# A minibinder against a helical surface of N-(5'-phosphoribosyl)anthranilate isomerase

The surface covered by the binder was a helical stretch near the amino terminus of a sequence from an alphaproteobacterial N-(5'-phosphoribosyl)anthranilate isomerase. Along it, small alanines and a serine lay among the larger side chains of arginine, histidine, phenylalanine and methionine.

The target sequence, possibly a single domain of the protein: MRPEPDRFSPPPAPDRARSHAWQARLFSAMAMRDGGVVRRSKQDVEREMGYEALRAAVRARGFHLLECGDHYLVVCTARRMRIHR

The starting minibinder, 93 residues long: GEEEEELSKALEEIVEKAVKIFRAILRGVPKKELEKYMKDLEKALKKYMNIPSSIIEKFKSKMIKLYESGKASAEEFQEAFDELIDDIVEVLQ

Predicted structure:
């Protein structure tokens, strides 16, 4: 249909709603994992929320945030980690 | 800004209430208690986003089915929640 400019009350921009949806899926995945790993690309995190917001969310939950290649990994447990090479 | 902070708080509340439903299903709470938690989510969705009741009732129906199955599945819950989020995004566009 023909789009019209509307000065008075456009809905939120599609990109913002999409980012909120992306974040909600991430937070629910972190909440539903029991010692599991949530993996997201760095590009997606930067586009949809930003590194600092991800780090804060992981820290608030007592989880662990790792980088591997082009991805972030969230290990969804407050238990101590050990890394073996 | 202020708008981003309000949306962030709304997002956190919606996720928190949805996760509470999942945890209630895992614990096998009485159905009345589960329905109370689903009502809490409905209130949050209408408060922050004015989401049509039909979308909310579809999600609630899926939660009742999950509850009645006797098998709590993070995968099935995640699928239902993702669908709810998709419906919300479509309405807001």
């Amino acid at each position: 249909m023909r789009p019209e400019p509307d000065r008075f009350s456009p809905p939120p921009a599609p990109d913002r709603a999409r980012s909120h949806a992306w974040q909600a899926r991430l937070f629910s995945a972190m909440a539903m994992r029991d010692g599991g790993v949530v993996r997201r690309s760095k590009q997606d995190v930067e586009r949809e929320m930003g590194y600092e917001a991800l780090r804060a969310a992981v820290r608030a939950r007592g989880f662990h945030l790792l980088e591997c290649g082009d991805h972030y990994l969230v290990v969804c447990t407050a238990r101590r980690m050990r890394i073996h090479r | 800004g202020e708008e981003e902070e309000e949306l962030s708080k709304a997002l956190e509340e919606i996720v928190e209430k949805a996760v509470k439903i999942f945890r209630a299903i895992l614990r096998g709470v009485p159905k009345k208690e589960l329905e109370k938690y689903m009502k809490d989510l409905e209130k949050a969705l209408k408060k922050y986003m004015n989401i049509p009741s039909s979308i909310i009732e579809k999600f609630k129906s899926k939660m009742i089915k999950l509850y009645e199955s006797g098998k709590a599945s993070a995968e099935e819950f995640q699928e239902a929640f993702d669908e709810l989020i998709d419906d919300i995004v479509e309405v807001l566009q």

All structures and changes in binding described here came from computation, and none was measured. Each step made a swap in the template, meaning the best design up to that point, and was judged against it.

## 1. V15Y

Tyrosine replaced V15 in helix 1 of the binder. The model could not place the starting design reliably on the target, so the valine had no assignable partners. Predicted binding was weaker, and the starting design remained the template. The variant's placement was also uncertain, leaving no contacts to explain the result.

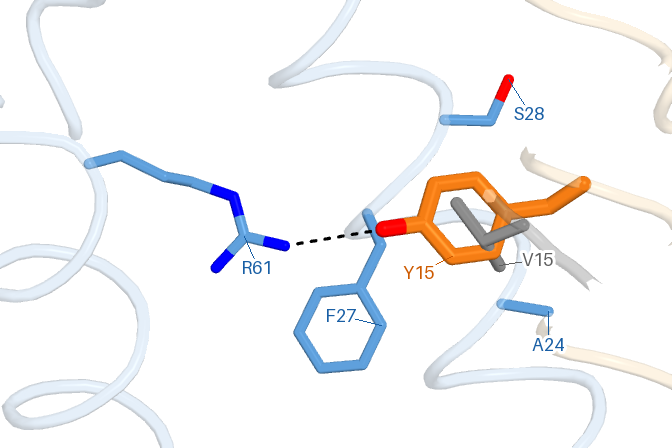
V15Y near target A24, F27, S28 and R61, with the old side chain in gray, the new one in orange and target residues in blue. Here and below, any dashes link polar atoms that lie close in one sampled model; only those that persist from model to model count as bonds in the text.

## 2. L11F

L11, a turn earlier in helix 1 and likewise without known partners, became phenylalanine. The design was far more likely to bind, by the model, and became the template. F11 lay against target H20 and A21. A broad, flat ring probably suited this spot because it could cover the small alanine while resting beside the histidine.

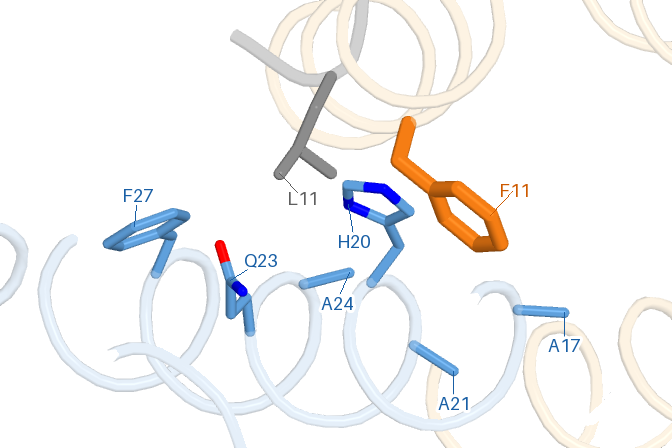
L11F with target A17, H20, A21, Q23, A24 and F27.

## 3. E3W

Near the start of helix 1, E3 only grazed target S9. Its swap to tryptophan was computed to be unfavorable and was dropped. W3 found no lasting partner on the target, so the swap may have traded a well-solvated charge for a large ring with nowhere to bury itself.

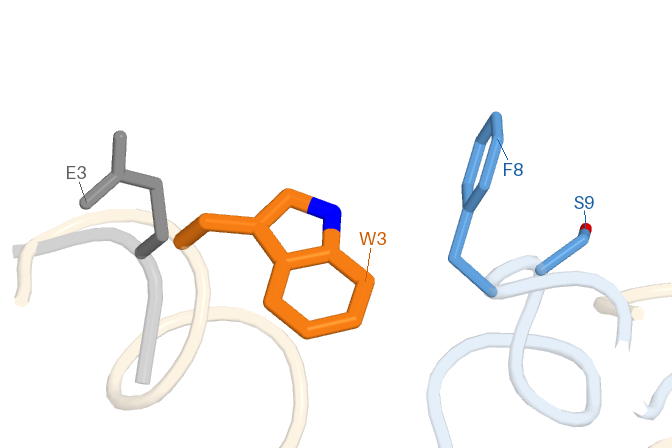
E3W with target F8 and S9.

## 4. Q78S

Serine replaced Q78 in helix 4. The glutamine had formed hydrogen bonds to target S28 and the backbone of A29, and also leaned against that alanine. The variant was predicted to bind more weakly, and Q78 stayed. S78 merely brushed target M32. Although serine can form hydrogen bonds, it was apparently too short to reach the glutamine's partners.

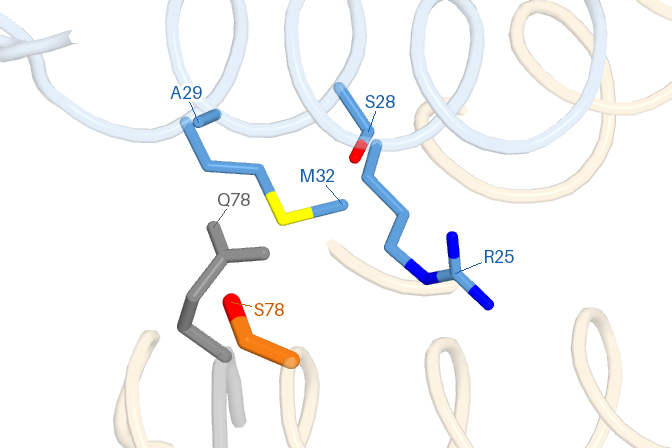
Q78S with target R25, S28, A29 and M32.

## 5. E4W

E4 in helix 1, which lay along target R16 and formed a salt bridge with it, was changed to tryptophan. The swap was predicted to be deleterious and was not kept. W4 rested against target R16 and H20, but the wider contact probably did not repay the loss of the charge pair.

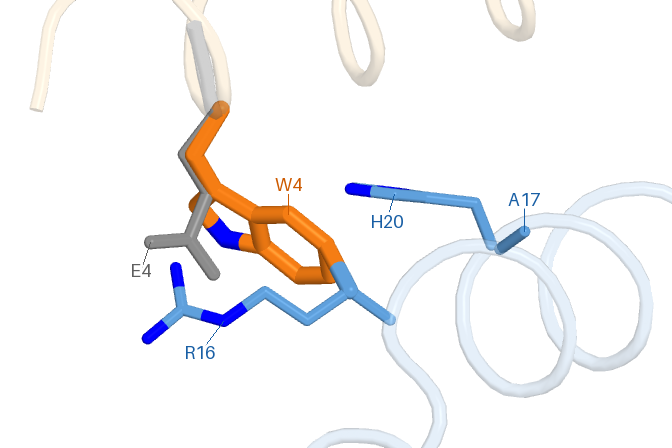
E4W with target R16, A17 and H20.

## 6. F81Y

This step added a hydroxyl to F81, a helix 4 residue seated against target S28. Predicted binding weakened, so the template kept phenylalanine. Y81 still met target S28, and the contacts did not explain the loss. One possibility is that the hydroxyl was partly buried without a hydrogen-bond partner.

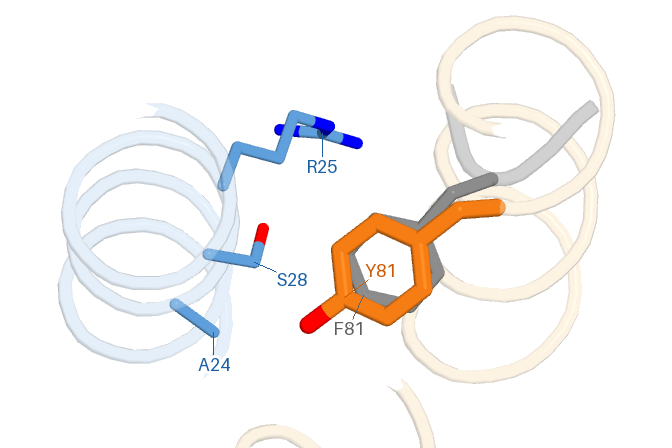
F81Y with target A24, R25 and S28.

## 7. L7R

Arginine took the place of L7 in helix 1, where the leucine had touched target P12 and H20. By the model, the variant was less likely to bind, and it was set aside. R7 retained target H20 but met A17 in place of P12. A positive charge was probably a poor substitute for a nonpolar contact, especially near target R16.

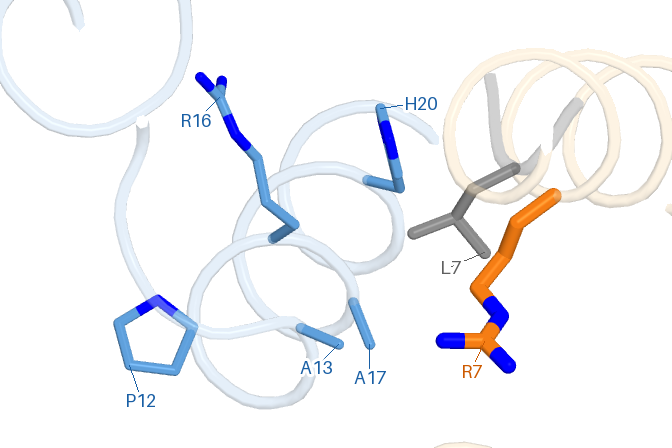
L7R with target P12, A13, R16, A17 and H20.

## 8. D82G

D82 in helix 4 lay against target R25 and formed a salt bridge with it. Swapping it for glycine was predicted to be neutral, and the template was unchanged. The backbone of G82 made a hydrogen bond to the same arginine, which may have offset the lost side-chain interaction.

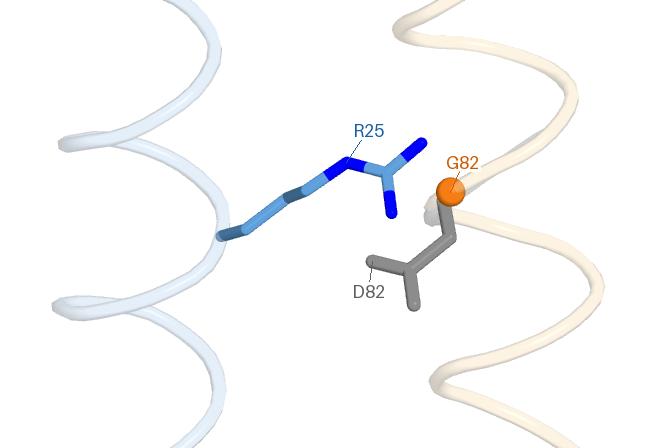
D82G with target R25.

## 9. I85L

I85 in helix 4, in contact with target A21 and R25, became its isomer leucine. The design was predicted to bind more tightly, making L11F+I85L the template. L85 sat against target A24 and R25, and farther along the helix, binder V89 gained contact with target R18. Since size and polarity hardly changed, the benefit probably came from shape: moving the branch away from the backbone may have let the helix settle better.

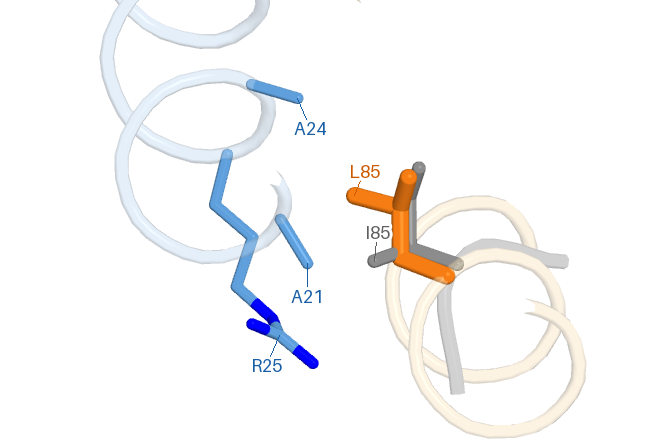
I85L with target A21, A24 and R25.

## 10. F11L

Binder F11, which covered target H20 and A21, was returned to leucine with L85 now present. Predicted binding was far weaker, and F11 was retained. L11 touched target H20 but not A21, and binder L92 lost its contact with target A17. Together with step 2, this suggested that the ring both filled its own site and helped seat the rest of the binder.

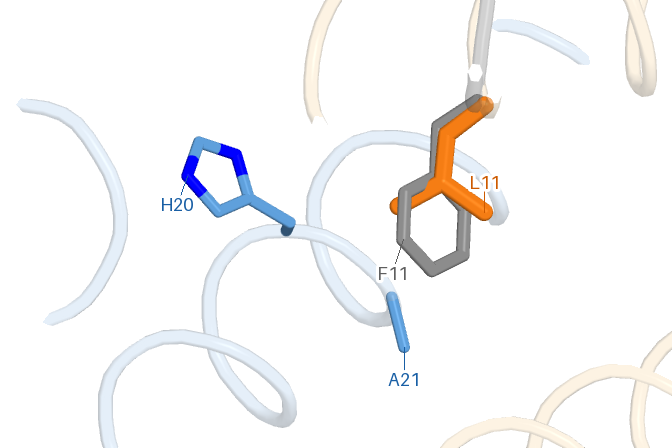
F11L with target H20 and A21, the earlier binder superimposed on the new pose.

## 11. Q78N

Asparagine replaced binder Q78, which in this template was hydrogen-bonded to target S28 and the A29 backbone and lay against A29 and M32. The swap was computed to be strongly unfavorable and was discarded. N78 lost the hydrogen bonds and kept only a glancing contact with target M32. The amide was still present, one methylene closer to the backbone, so insufficient reach was the likely cause, as with serine.

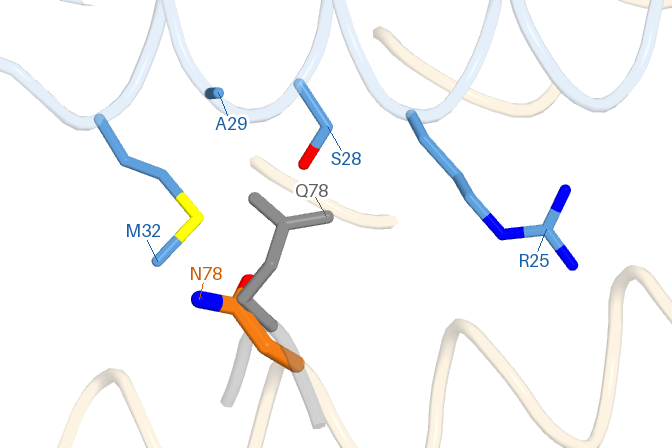
Q78N with target R25, S28, A29 and M32.

## 12. Q93N

The binder's terminal residue, Q93, lay in a loop without a persistent target partner and was shortened to asparagine. Predicted binding was about the same, and the swap was not carried forward. N93 formed a hydrogen bond to target D15. At a chain end, such a bond may gain little once competition from water and lost mobility are paid for.

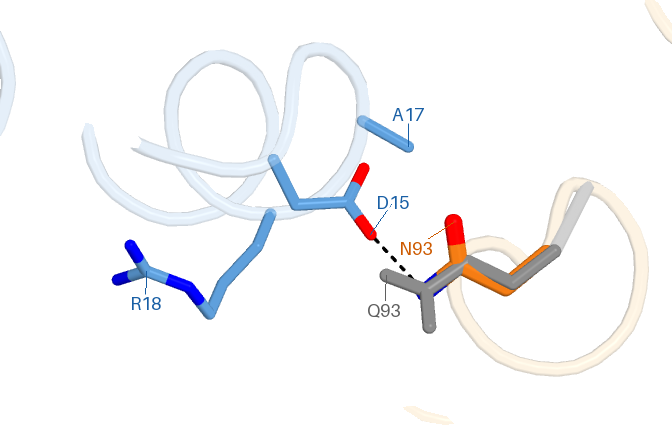
Q93N with target D15, A17 and R18.

## 13. E3Q

Binder E3, which had no sustained target contact in this template, was changed to uncharged glutamine. The model rated the variant about as likely to bind, and E3 stayed. Q3 did not engage the target either, suggesting that the charge here mattered little.

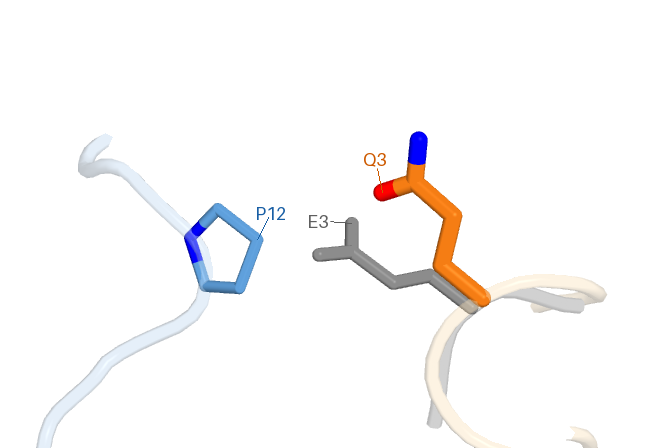
E3Q with target P12, the earlier binder superimposed on the new pose.

## 14. F22Y

F22 in helix 1, resting on target M32, became tyrosine. The swap was predicted to be neutral and was not adopted. Y22 preserved the contact, presumably because either ring offers methionine a similar face and the hydroxyl had room.

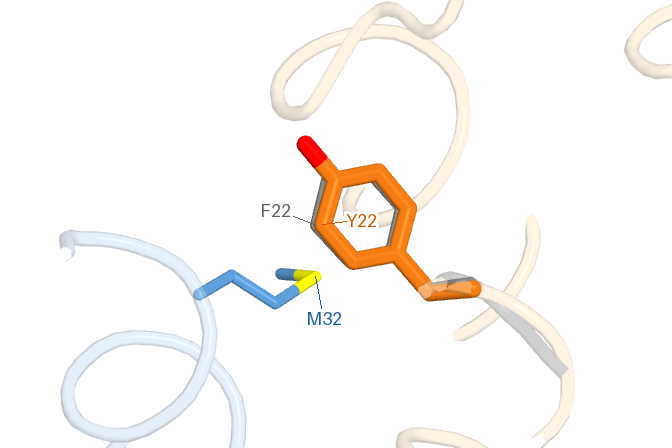
F22Y with target M32.

## 15. E3D

Aspartate replaced binder E3, keeping the charge on a side chain that had no regular partner on the target. Predicted binding was essentially unchanged, and the template stood. D3 also stayed free of lasting contact. The position seemed indifferent among the modest polar residues tried, though it had not tolerated tryptophan.

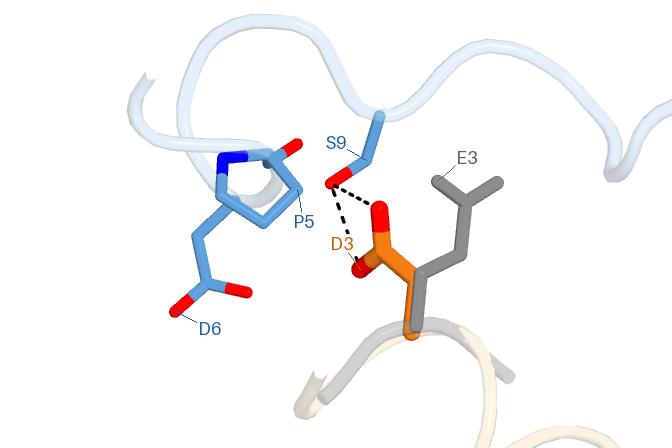
E3D with target P5, D6 and S9, the earlier binder superimposed on the new pose.

## 16. D86E

D86 in helix 4, salt-bridged to target R25, was lengthened to glutamate. The swap was computed to be neither favorable nor unfavorable, and aspartate was kept. E86 only skimmed the arginine. The lost bridge may have cost little because binder D82 was still available to pair with that charge.

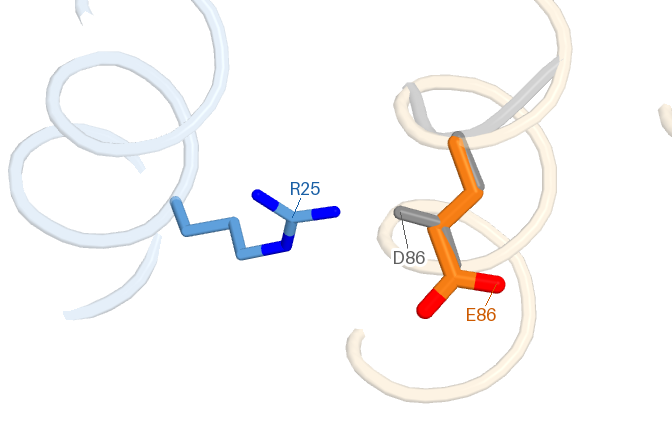
D86E with target R25.

## 17. F77L

Leucine replaced F77 in helix 4, whose ring had lain against target M32. The variant was predicted to bind about as tightly and did not displace the template. L77 had no stable contact with the target, but binder R23 now lay against the methionine, perhaps making up for the ring.

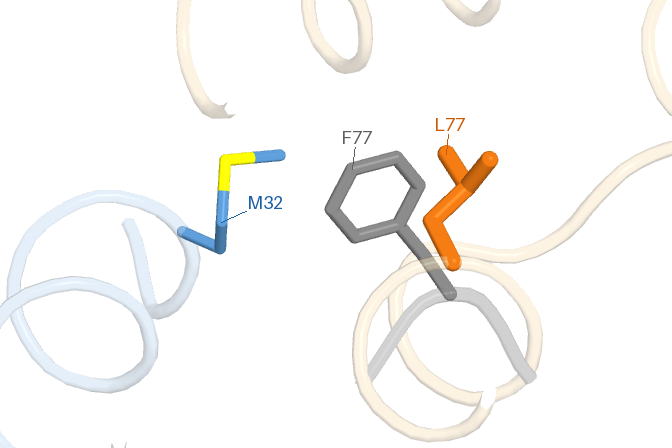
F77L with target M32.

## The resulting design

The best design overall was L11F+I85L. By the model it was far more likely to bind than the starting design, and its interface, formed by binder helices 1 and 4, was predicted with confidence.

Its sequence: GEEEEELSKAFEEIVEKAVKIFRAILRGVPKKELEKYMKDLEKALKKYMNIPSSIIEKFKSKMIKLYESGKASAEEFQEAFDELLDDIVEVLQ

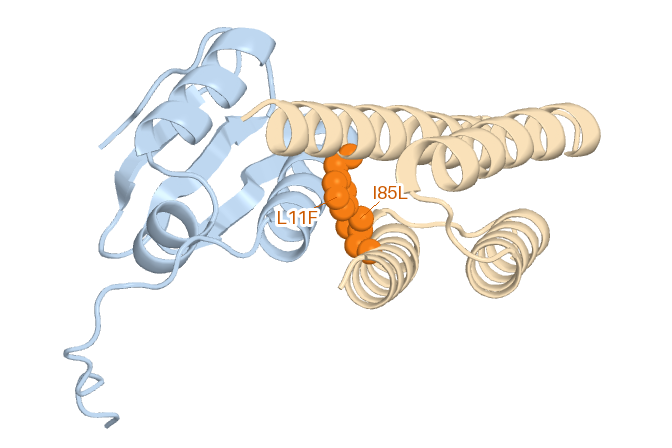
The whole final complex, with the target in pale blue, the binder in pale orange and the side chains that differ from the start as orange spheres.

## What this target wants from a binder

The predictions most strongly favored phenylalanine at binder position 11, covering target H20 and A21, and glutamine at 78, long enough to hydrogen-bond to target S28 and the A29 backbone. At binder position 85 they preferred leucine to isoleucine, against target A24 and R25.

Nonpolar side chains made up much of the remaining modelled interface. Binder L7 met target H20, while binder V15, V19 and F81 together covered target A24, F27, S28 and A31. Binder V89 and L92 reached target R18 and A17, respectively. Binder R23 added a polar link, a hydrogen bond to the target's A31 backbone.

The predictions allowed more freedom around target R25 and M32. Binder D82 and D86 paired with the arginine, and binder F22 and F77 lay against the methionine, yet each accepted a single swap with little effect. Whether they could be changed together was not tested.

The predictions argued against leucine at binder position 11, shorter polar residues at 78, arginine at 7, tryptophan at 3 or 4, and tyrosine at 81. Tyrosine at 15 was also disfavored, though it was tried only in a design of uncertain placement. Overall, they favored side chains whose shape and reach matched the target helix, and gave no dependable reward for added bulk or an extra contact.